User: The target is the DUF3310 domain-containing protein: MATVKSDGGSTSYYNIPEYATDLQDLIEYKRMEFGIGNIFKACYRFGGKDGTSKRYDLNKIIFFAKRELARMDRDEDAVISP
The starting antibody Fv, numbered sequentially along each chain: VH: EVKLEESGGGLVQPGGSLKLSCAASGFTFSDYAMSWVRQTPDKRLELVAATMDDDSNTYYPDSVKGRFTISRDRAKNTLYLQMSSLKSEDTAMYYCTRHNYGGPGSLDYWGQGTLVTVSA VL: DIVMTQSQKFMSTSVGDRVTVTCKASQNVGDFLAWYQQKPGQSPKGLIYSTSYRESGVPDRFIGSGSGTDFTLTISNVQSGDLAEYFCQQSLEDTFTFGAGTKLELK

Here is the predicted structure of the unmutated complex.
Amino acid sequence: MATVKSDGGSTSYYNIPEYATDLQDLIEYKRMEFGIGNIFKACYRFGGKDGTSKRYDLNKIIFFAKRELARMDRDEDAVISP
Amino acid sequence: EVKLEESGGGLVQPGGSLKLSCAASGFTFSDYAMSWVRQTPDKRLELVAATMDDDSNTYYPDSVKGRFTISRDRAKNTLYLQMSSLKSEDTAMYYCTRHNYGGPGSLDYWGQGTLVTVSA
Amino acid sequence: DIVMTQSQKFMSTSVGDRVTVTCKASQNVGDFLAWYQQKPGQSPKGLIYSTSYRESGVPDRFIGSGSGTDFTLTISNVQSGDLAEYFCQQSLEDTFTFGAGTKLELK
Repeated sequence: MATVKSDGGSTSYYNIPEYATDLQDLIEYKRMEFGIGNIFKACYRFGGKDGTSKRYDLNKIIFFAKRELARMDRDEDAVISP
Repeated sequence: EVKLEESGGGLVQPGGSLKLSCAASGFTFSDYAMSWVRQTPDKRLELVAATMDDDSNTYYPDSVKGRFTISRDRAKNTLYLQMSSLKSEDTAMYYCTRHNYGGPGSLDYWGQGTLVTVSA
Repeated sequence: DIVMTQSQKFMSTSVGDRVTVTCKASQNVGDFLAWYQQKPGQSPKGLIYSTSYRESGVPDRFIGSGSGTDFTLTISNVQSGDLAEYFCQQSLEDTFTFGAGTKLELK
């Protein structure tokens, strides 16, 4: 089914399409790149495991977030550099 | 103790196929991204396949894309590399490796390797 | 692909010396740089991650440094057990790439 009609408010981009039945469907719906998709999955599973799992997921989030920023820095350097 | 043990290497003719196995123990196998890295006779290291902890994404360099397939059997804690259409340049020691994305993001454990020789 | 260049294939040294292995990346990789040690007849082992952090069990005489495109691994007070080949590797892209290696030999 198509995406739900927006009410025009600030939460319209948080809509979940009616066809989505798992997290991968949301990743594909939002067209998340690999790094962002991994952050999203780590957030989703975060509260579902013991304390060791929580620290692992936080470190995974940090790793991918830092790497996305480093990729942006590299891309800006390539454009700006002569 | 983390252990990765490769097997399935051998001598094969060009165009042939092999399936490599990597038995994993000492850690929660399903929590980790895994990869295969080969070392050619000139000692160069090359990533040839990688898969995420949930197997949602796989990666192959152009040199093996379409010919190699990474997979795992989570019940047997075993990682696989299916190789087909083998060429002489595929001759190498093949290592099973573990990614630690929850920590340093490096290949923190490597097996002992299994030798693949592609020769007429 | 990001090309990792280790310009020295071989380096000769003596026990107690200080040696520096260099690695250059063809693109800015931030601090997403690892070093691996491979002793003769063995598989590679993780040595340094994120440019300067030692893997567990690695002696503090192994010092990683650098940023962006220029990286070094310095080994102070070289031991006979440090006879090995050293590889750098970038992890900025998921298709990891490695330097060609630098073999450290004792005189």

Expert: Every structure and binding outcome here is a computational prediction, not an assay result.

User: Do heavy-chain Ser56Ala, Tyr101Phe, Pro104Asp and Gly105Glu cost us any binding?

Expert: Yes, predicted binding drops. Ala56 cannot keep serine's hydrogen bond to target Lys41, and two acids land beside the target's hydrophobic Phe63. Either could hurt, but no reliable pose emerges to check.

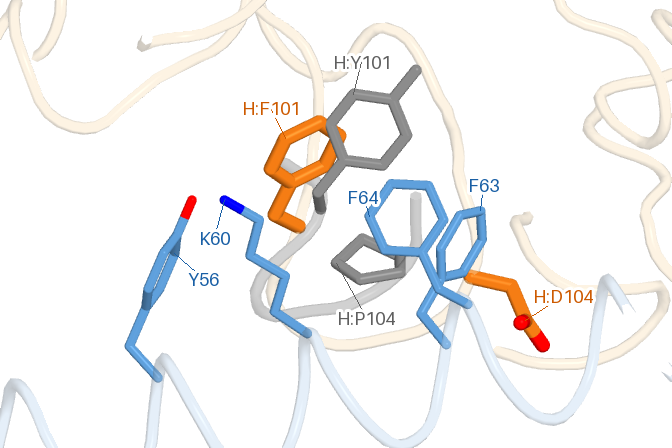
Heavy-chain Tyr101Phe and Pro104Asp, overlaid on the parent's pose (old side chains gray, new orange), near target Tyr56, Lys60, Phe63 and Phe64 (blue). Here and below, any dashes link polar atoms that lie close in one sampled model; the text goes by what most predictions agree on, which may be fewer bonds.

User: Before I order heavy-chain Asp53Asn, Tyr101Leu and Gly102Glu with light-chain Phe32Pro, do they hurt binding?

Expert: Yes, predicted binding suffers badly. In the parent, Asp53 in CDR-H2 forms salt bridges with target Arg45 and Lys60, while Phe32 in CDR-L1 lies against target Phe63, Lys66, Arg67 and Ala70. Losing that charge and that ring probably matters, though the candidate's pose is uncertain.

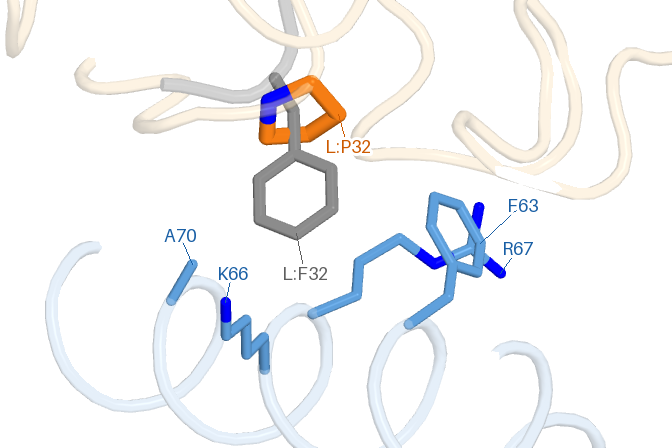
Light-chain Phe32Pro, overlaid on the parent's pose, with target Phe63, Lys66, Arg67 and Ala70.

User: Is heavy-chain Tyr32Phe with light-chain Asp94Ala stronger or weaker than the parent?

Expert: Weaker, by prediction, with no dependable pose. Tyr32 only grazes target Tyr56, whereas Asp94 in CDR-L3 pairs with target Arg67 and Arg71, so the missing acid is the likelier cause.

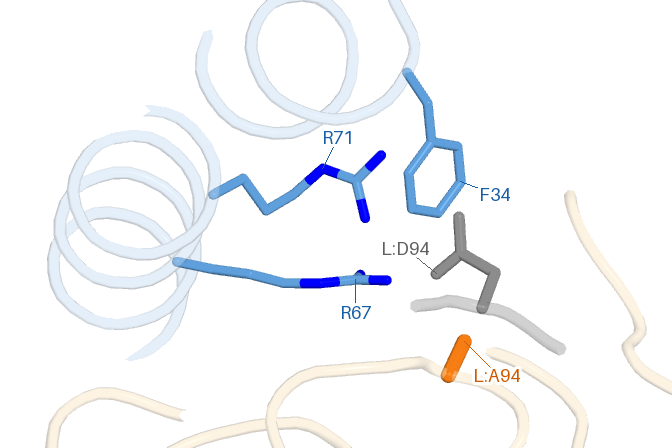
Light-chain Asp94Ala with target Phe34, Arg67 and Arg71.

User: Do heavy-chain Asp53Ile, Asp54Gln and Gly102Tyr with light-chain Asn28Trp cost anything?

Expert: Yes, a large predicted loss. They remove the acids facing target Lys41, Arg45 and Lys60, plus the asparagine that hydrogen-bonds to target Asp77. The candidate cannot be placed confidently, but a basic patch would plausibly miss those charges.

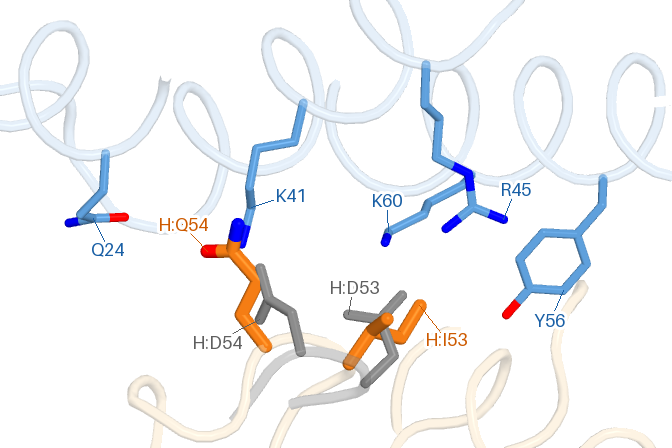
Heavy-chain Asp53Ile and Asp54Gln, overlaid on the parent's pose, near target Lys41, Arg45 and Lys60.

User: Would ordering heavy-chain Ser56Gln and Gly103Phe be a setback?

Expert: No, they are predicted to help, and this becomes the parent. Phe103 in CDR-H3 meets target Phe63, where glycine made no steady contact, and heavy-chain Tyr101 settles against target Tyr56. The added aromatic packing may outweigh the losses: Ser56's hydrogen bond to target Lys41, and two light-chain bonds to target Arg67 and Arg71.

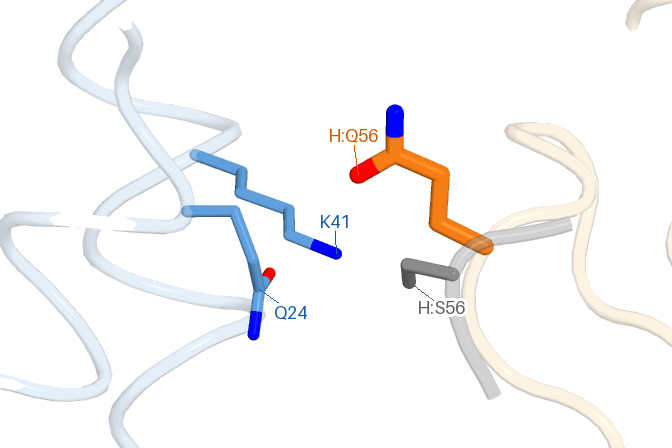
Heavy-chain Ser56Gln with target Gln24 and Lys41.

User: Stronger or weaker with heavy-chain Pro104Leu and light-chain Asp31Asn?

Expert: Much weaker, in the prediction. The parent's Pro104 rests on target Phe63, and its Asp31 forms a salt bridge with target Lys66. Leucine may crowd the site and asparagine lacks the charge, but without a trustworthy pose neither explanation is established.

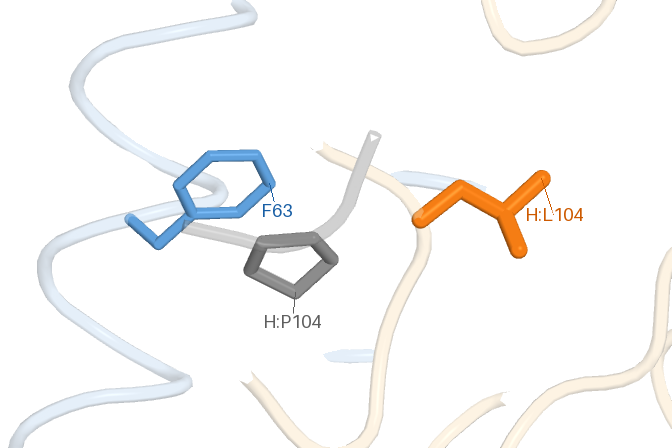
Heavy-chain Pro104Leu, overlaid on the parent's pose, with target Phe63.

User: Is there a cost to heavy-chain Pro104Arg with light-chain Phe32Arg?

Expert: Yes, predicted binding falls sharply, and no clear pose remains. Both original residues pack against target Phe63. Arginines would replace that nonpolar contact and probably repel target Lys66 and Arg67.

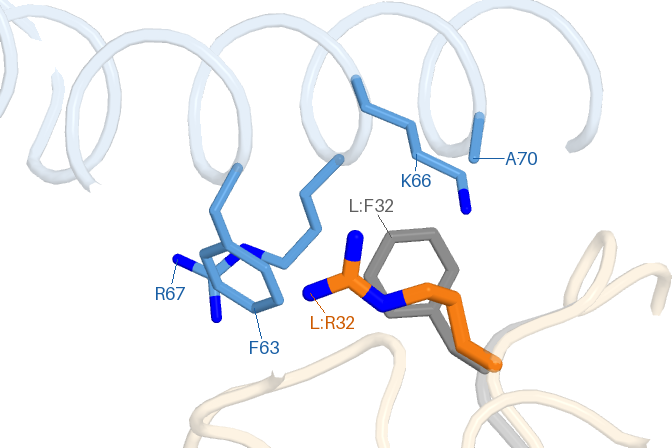
Light-chain Phe32Arg, overlaid on the parent's pose, with target Phe63, Lys66, Arg67 and Ala70.

User: Before heavy-chain Ala33Asp, Met52Asp, Asn57Leu and Tyr101Trp go on the order sheet, do they hurt?

Expert: No, predicted binding improves, and all four carry forward. Positions 33, 52 and 57 previously made little contact. Now Asp33 pairs with target Lys60, Asp52 pairs with target Lys41, and Leu57 nestles against target Ile27, Phe34, Gly37 and Asn38. Trp101 stays on target Tyr56. Heavy-chain Asp53 also reaches target Lys49, while light-chain Asp94 lets go of target Arg71. Acids meeting lysines and leucine covering a hydrophobic patch both make sense, but the credit cannot be divided.

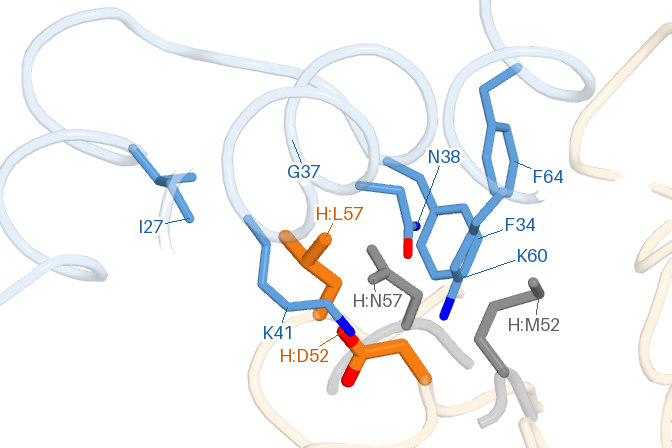
Heavy-chain Asn57Leu and Met52Asp near target Ile27, Phe34, Asn38 and Lys41.

User: Which describes heavy-chain Ser30Ile with light-chain Phe32Tyr, stronger or weaker?

Expert: Neither; predicted binding is equivalent, so the parent stays. Position 30 bonds to target Lys49 through its backbone, which isoleucine preserves. Tyr32 keeps most of the ring's packing, trading contact with target Lys66 for a hydrogen bond to the backbone of target Arg67.

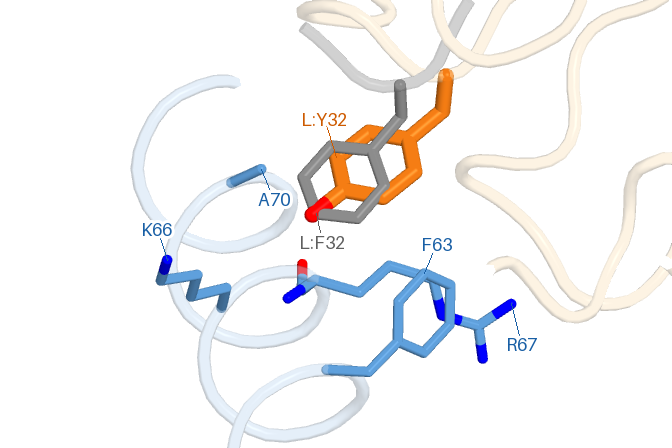
Light-chain Phe32Tyr with target Phe63, Lys66, Arg67 and Ala70.

User: Do heavy-chain Trp101Pro and Phe103Ala cost us binding?

Expert: No, predicted binding holds, though the parent is kept. Packing on target Tyr56 and Phe63 dwindles, while heavy-chain Asp53 gains a hydrogen bond to that tyrosine. The contacts don't fully explain this, but neither ring seems essential in this parent.

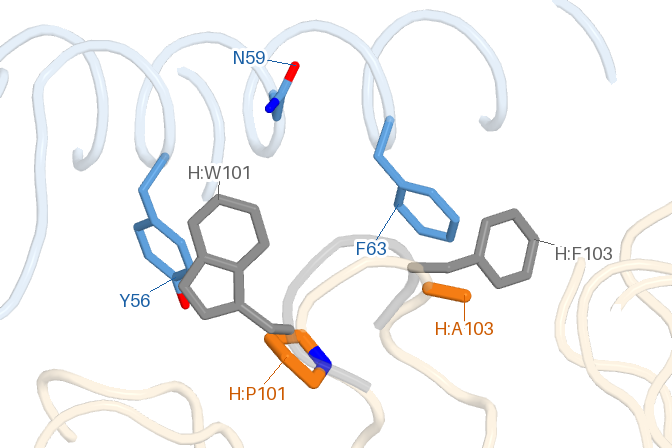
Heavy-chain Trp101Pro and Phe103Ala with target Tyr56, Asn59 and Phe63.

User: If I order heavy-chain Trp101Tyr with light-chain Ser91Glu, does binding suffer?

Expert: No, the prediction is essentially neutral, and the parent stands. Tyrosine covers target Tyr56 as tryptophan does, and Glu91 keeps the backbone hydrogen bond to target Arg67 without forming a salt bridge. Light-chain Asp94 regains target Arg71, to no clear benefit.

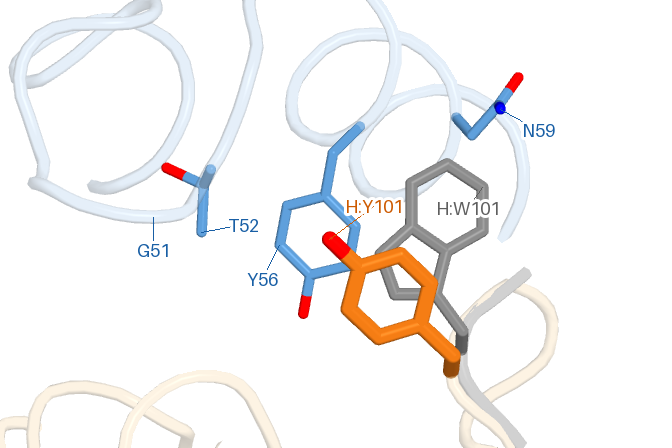
Heavy-chain Trp101Tyr near target Gly51, Thr52, Tyr56 and Asn59.

User: Is the candidate with heavy-chain Asp55Gly and Gly102Asn stronger or weaker?

Expert: Stronger, as predicted, and it becomes the parent. Position 55 makes no steady contact either way, and Asn102 merely brushes target Asn59. The gain may be indirect, through reshaped loops: heavy-chain Asp31 and Asp53 add hydrogen bonds to target Thr52 and Tyr56, and Trp101 extends onto target Asn59, although heavy-chain Asp31 and Asp54 lose some packing.

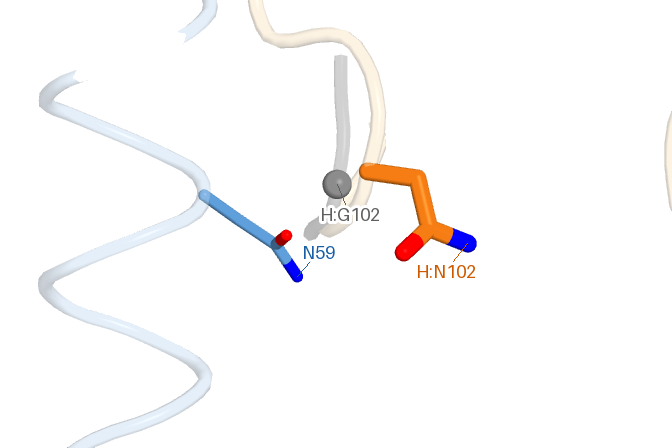
Heavy-chain Gly102Asn with target Asn59.

User: Do we lose anything with heavy-chain Pro104Gly and light-chain Gly30Lys?

Expert: No, predicted binding is level, so the parent remains. Glycine gives up most of proline's contact with target Phe63, while Lys30 newly reaches target Ala70 and forms a salt bridge with target Asp73. The effects may cancel.

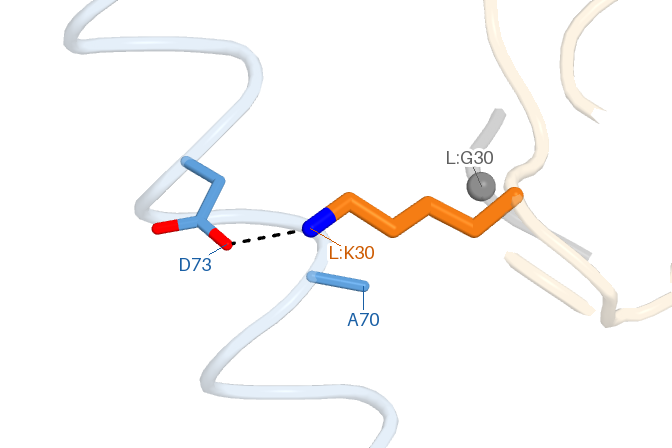
Light-chain Gly30Lys with target Ala70 and Asp73.

User: Before I order heavy-chain Asp31Gln with light-chain Ser91Ala, do they hurt?

Expert: No, they are predicted to be about neutral and aren't carried forward. Gln31 trades a hydrogen bond with target Thr52 for one with the backbone of target Gly51. Both positions keep their own backbone bonds, to target Tyr56 and Arg67 respectively, which may explain the tolerance.

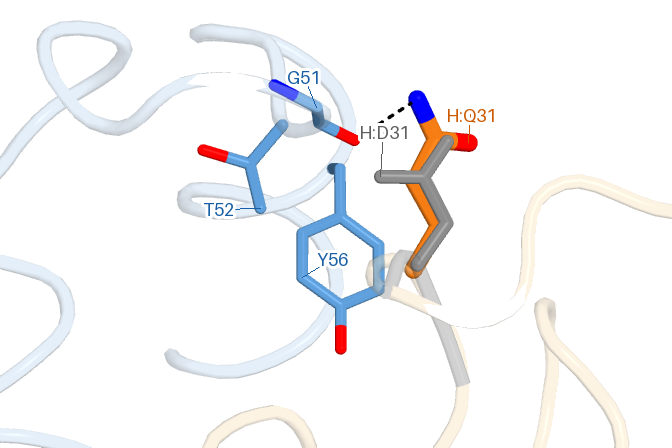
Heavy-chain Asp31Gln with target Gly51, Thr52 and Tyr56.

User: Stronger or weaker with heavy-chain Asp54Tyr and light-chain Asp94Glu?

Expert: Predicted weaker. Tyr54 leans on target Arg45 but forfeits aspartate's salt bridges to it and to target Lys41, the likeliest cause. The longer Glu94 keeps target Arg67 and adds Phe34 and Arg71, but light-chain Glu93 loses that same Arg71.

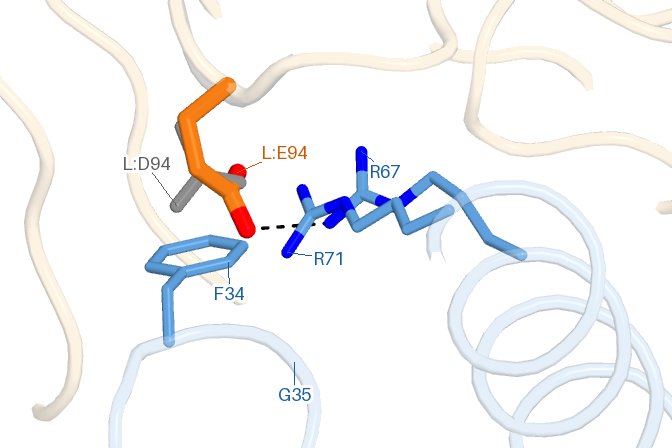
Light-chain Asp94Glu near target Phe34, Arg67 and Arg71.

User: Do heavy-chain Trp101Phe and Pro104Ser with light-chain Ser91Gly and Glu93Asp cost binding?

Expert: Yes, predicted binding declines. Asp93 keeps the salt bridges to target Arg71 and Arg74. However, Phe101 holds target Tyr56 without Arg55 or Asn59, Ser104 hardly reaches target Phe63, and Gly91 loses the backbone bond to target Arg67. These losses may add up, despite wider packing by heavy-chain Phe103.

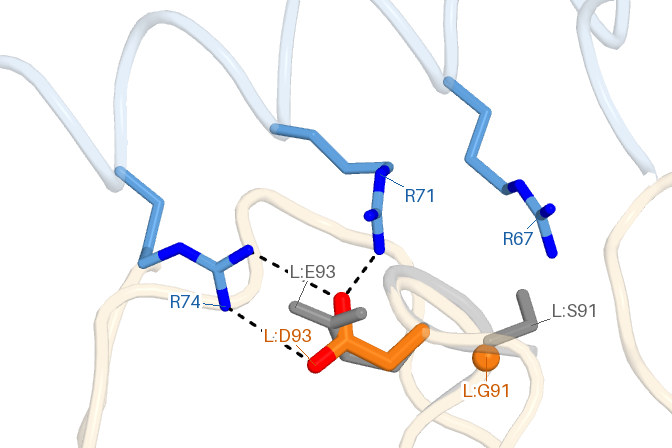
Light-chain Glu93Asp and Ser91Gly with target Arg67, Arg71 and Arg74.

User: Which design is best overall, and what does this target want?

Expert: The parent that gained heavy-chain Asp55Gly and Gly102Asn: VH: EVKLEESGGGLVQPGGSLKLSCAASGFTFSDYDMSWVRQTPDKRLELVAATDDDGQLTYYPDSVKGRFTISRDRAKNTLYLQMSSLKSEDTAMYYCTRHNWNFPGSLDYWGQGTLVTVSA VL: DIVMTQSQKFMSTSVGDRVTVTCKASQNVGDFLAWYQQKPGQSPKGLIYSTSYRESGVPDRFIGSGSGTDFTLTISNVQSGDLAEYFCQQSLEDTFTFGAGTKLELK

It also carries heavy-chain Ala33Asp, Met52Asp, Ser56Gln, Asn57Leu, Tyr101Trp and Gly103Phe, with the light chain unchanged. Its predicted binding is far better than the start's, and its modelled interface is moderately confident.

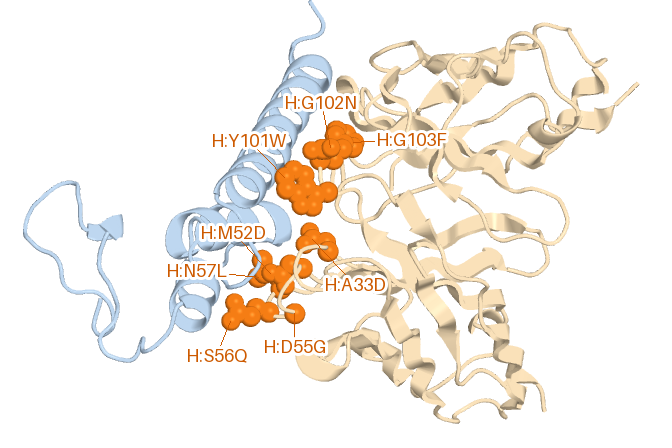
The final complex, target pale blue and binder pale orange, with changed side chains as orange spheres.

The predictions favor acids facing two basic patches: heavy-chain Asp33, Asp52, Asp53 and Asp54 against target Lys41, Arg45, Lys49 and Lys60, and light-chain Glu93 and Asp94 against target Arg67, Arg71 and Arg74. They also favor a hydrophobic heavy-chain Leu57 by target Ile27 and Phe34, and phenylalanine or tyrosine at light-chain 32 by target Phe63.

Heavy-chain 30 and 31 and light-chain 91 work largely through their backbones and accept some variety, as do heavy-chain 101 and 103. Since changes always come in groups, individual roles remain inferences. The predictions argue against removing the acids at heavy-chain 53 and 54 or light-chain 31 and 94, replacing the ring at light-chain 32 with proline or arginine, or putting charge or bulk at heavy-chain 104.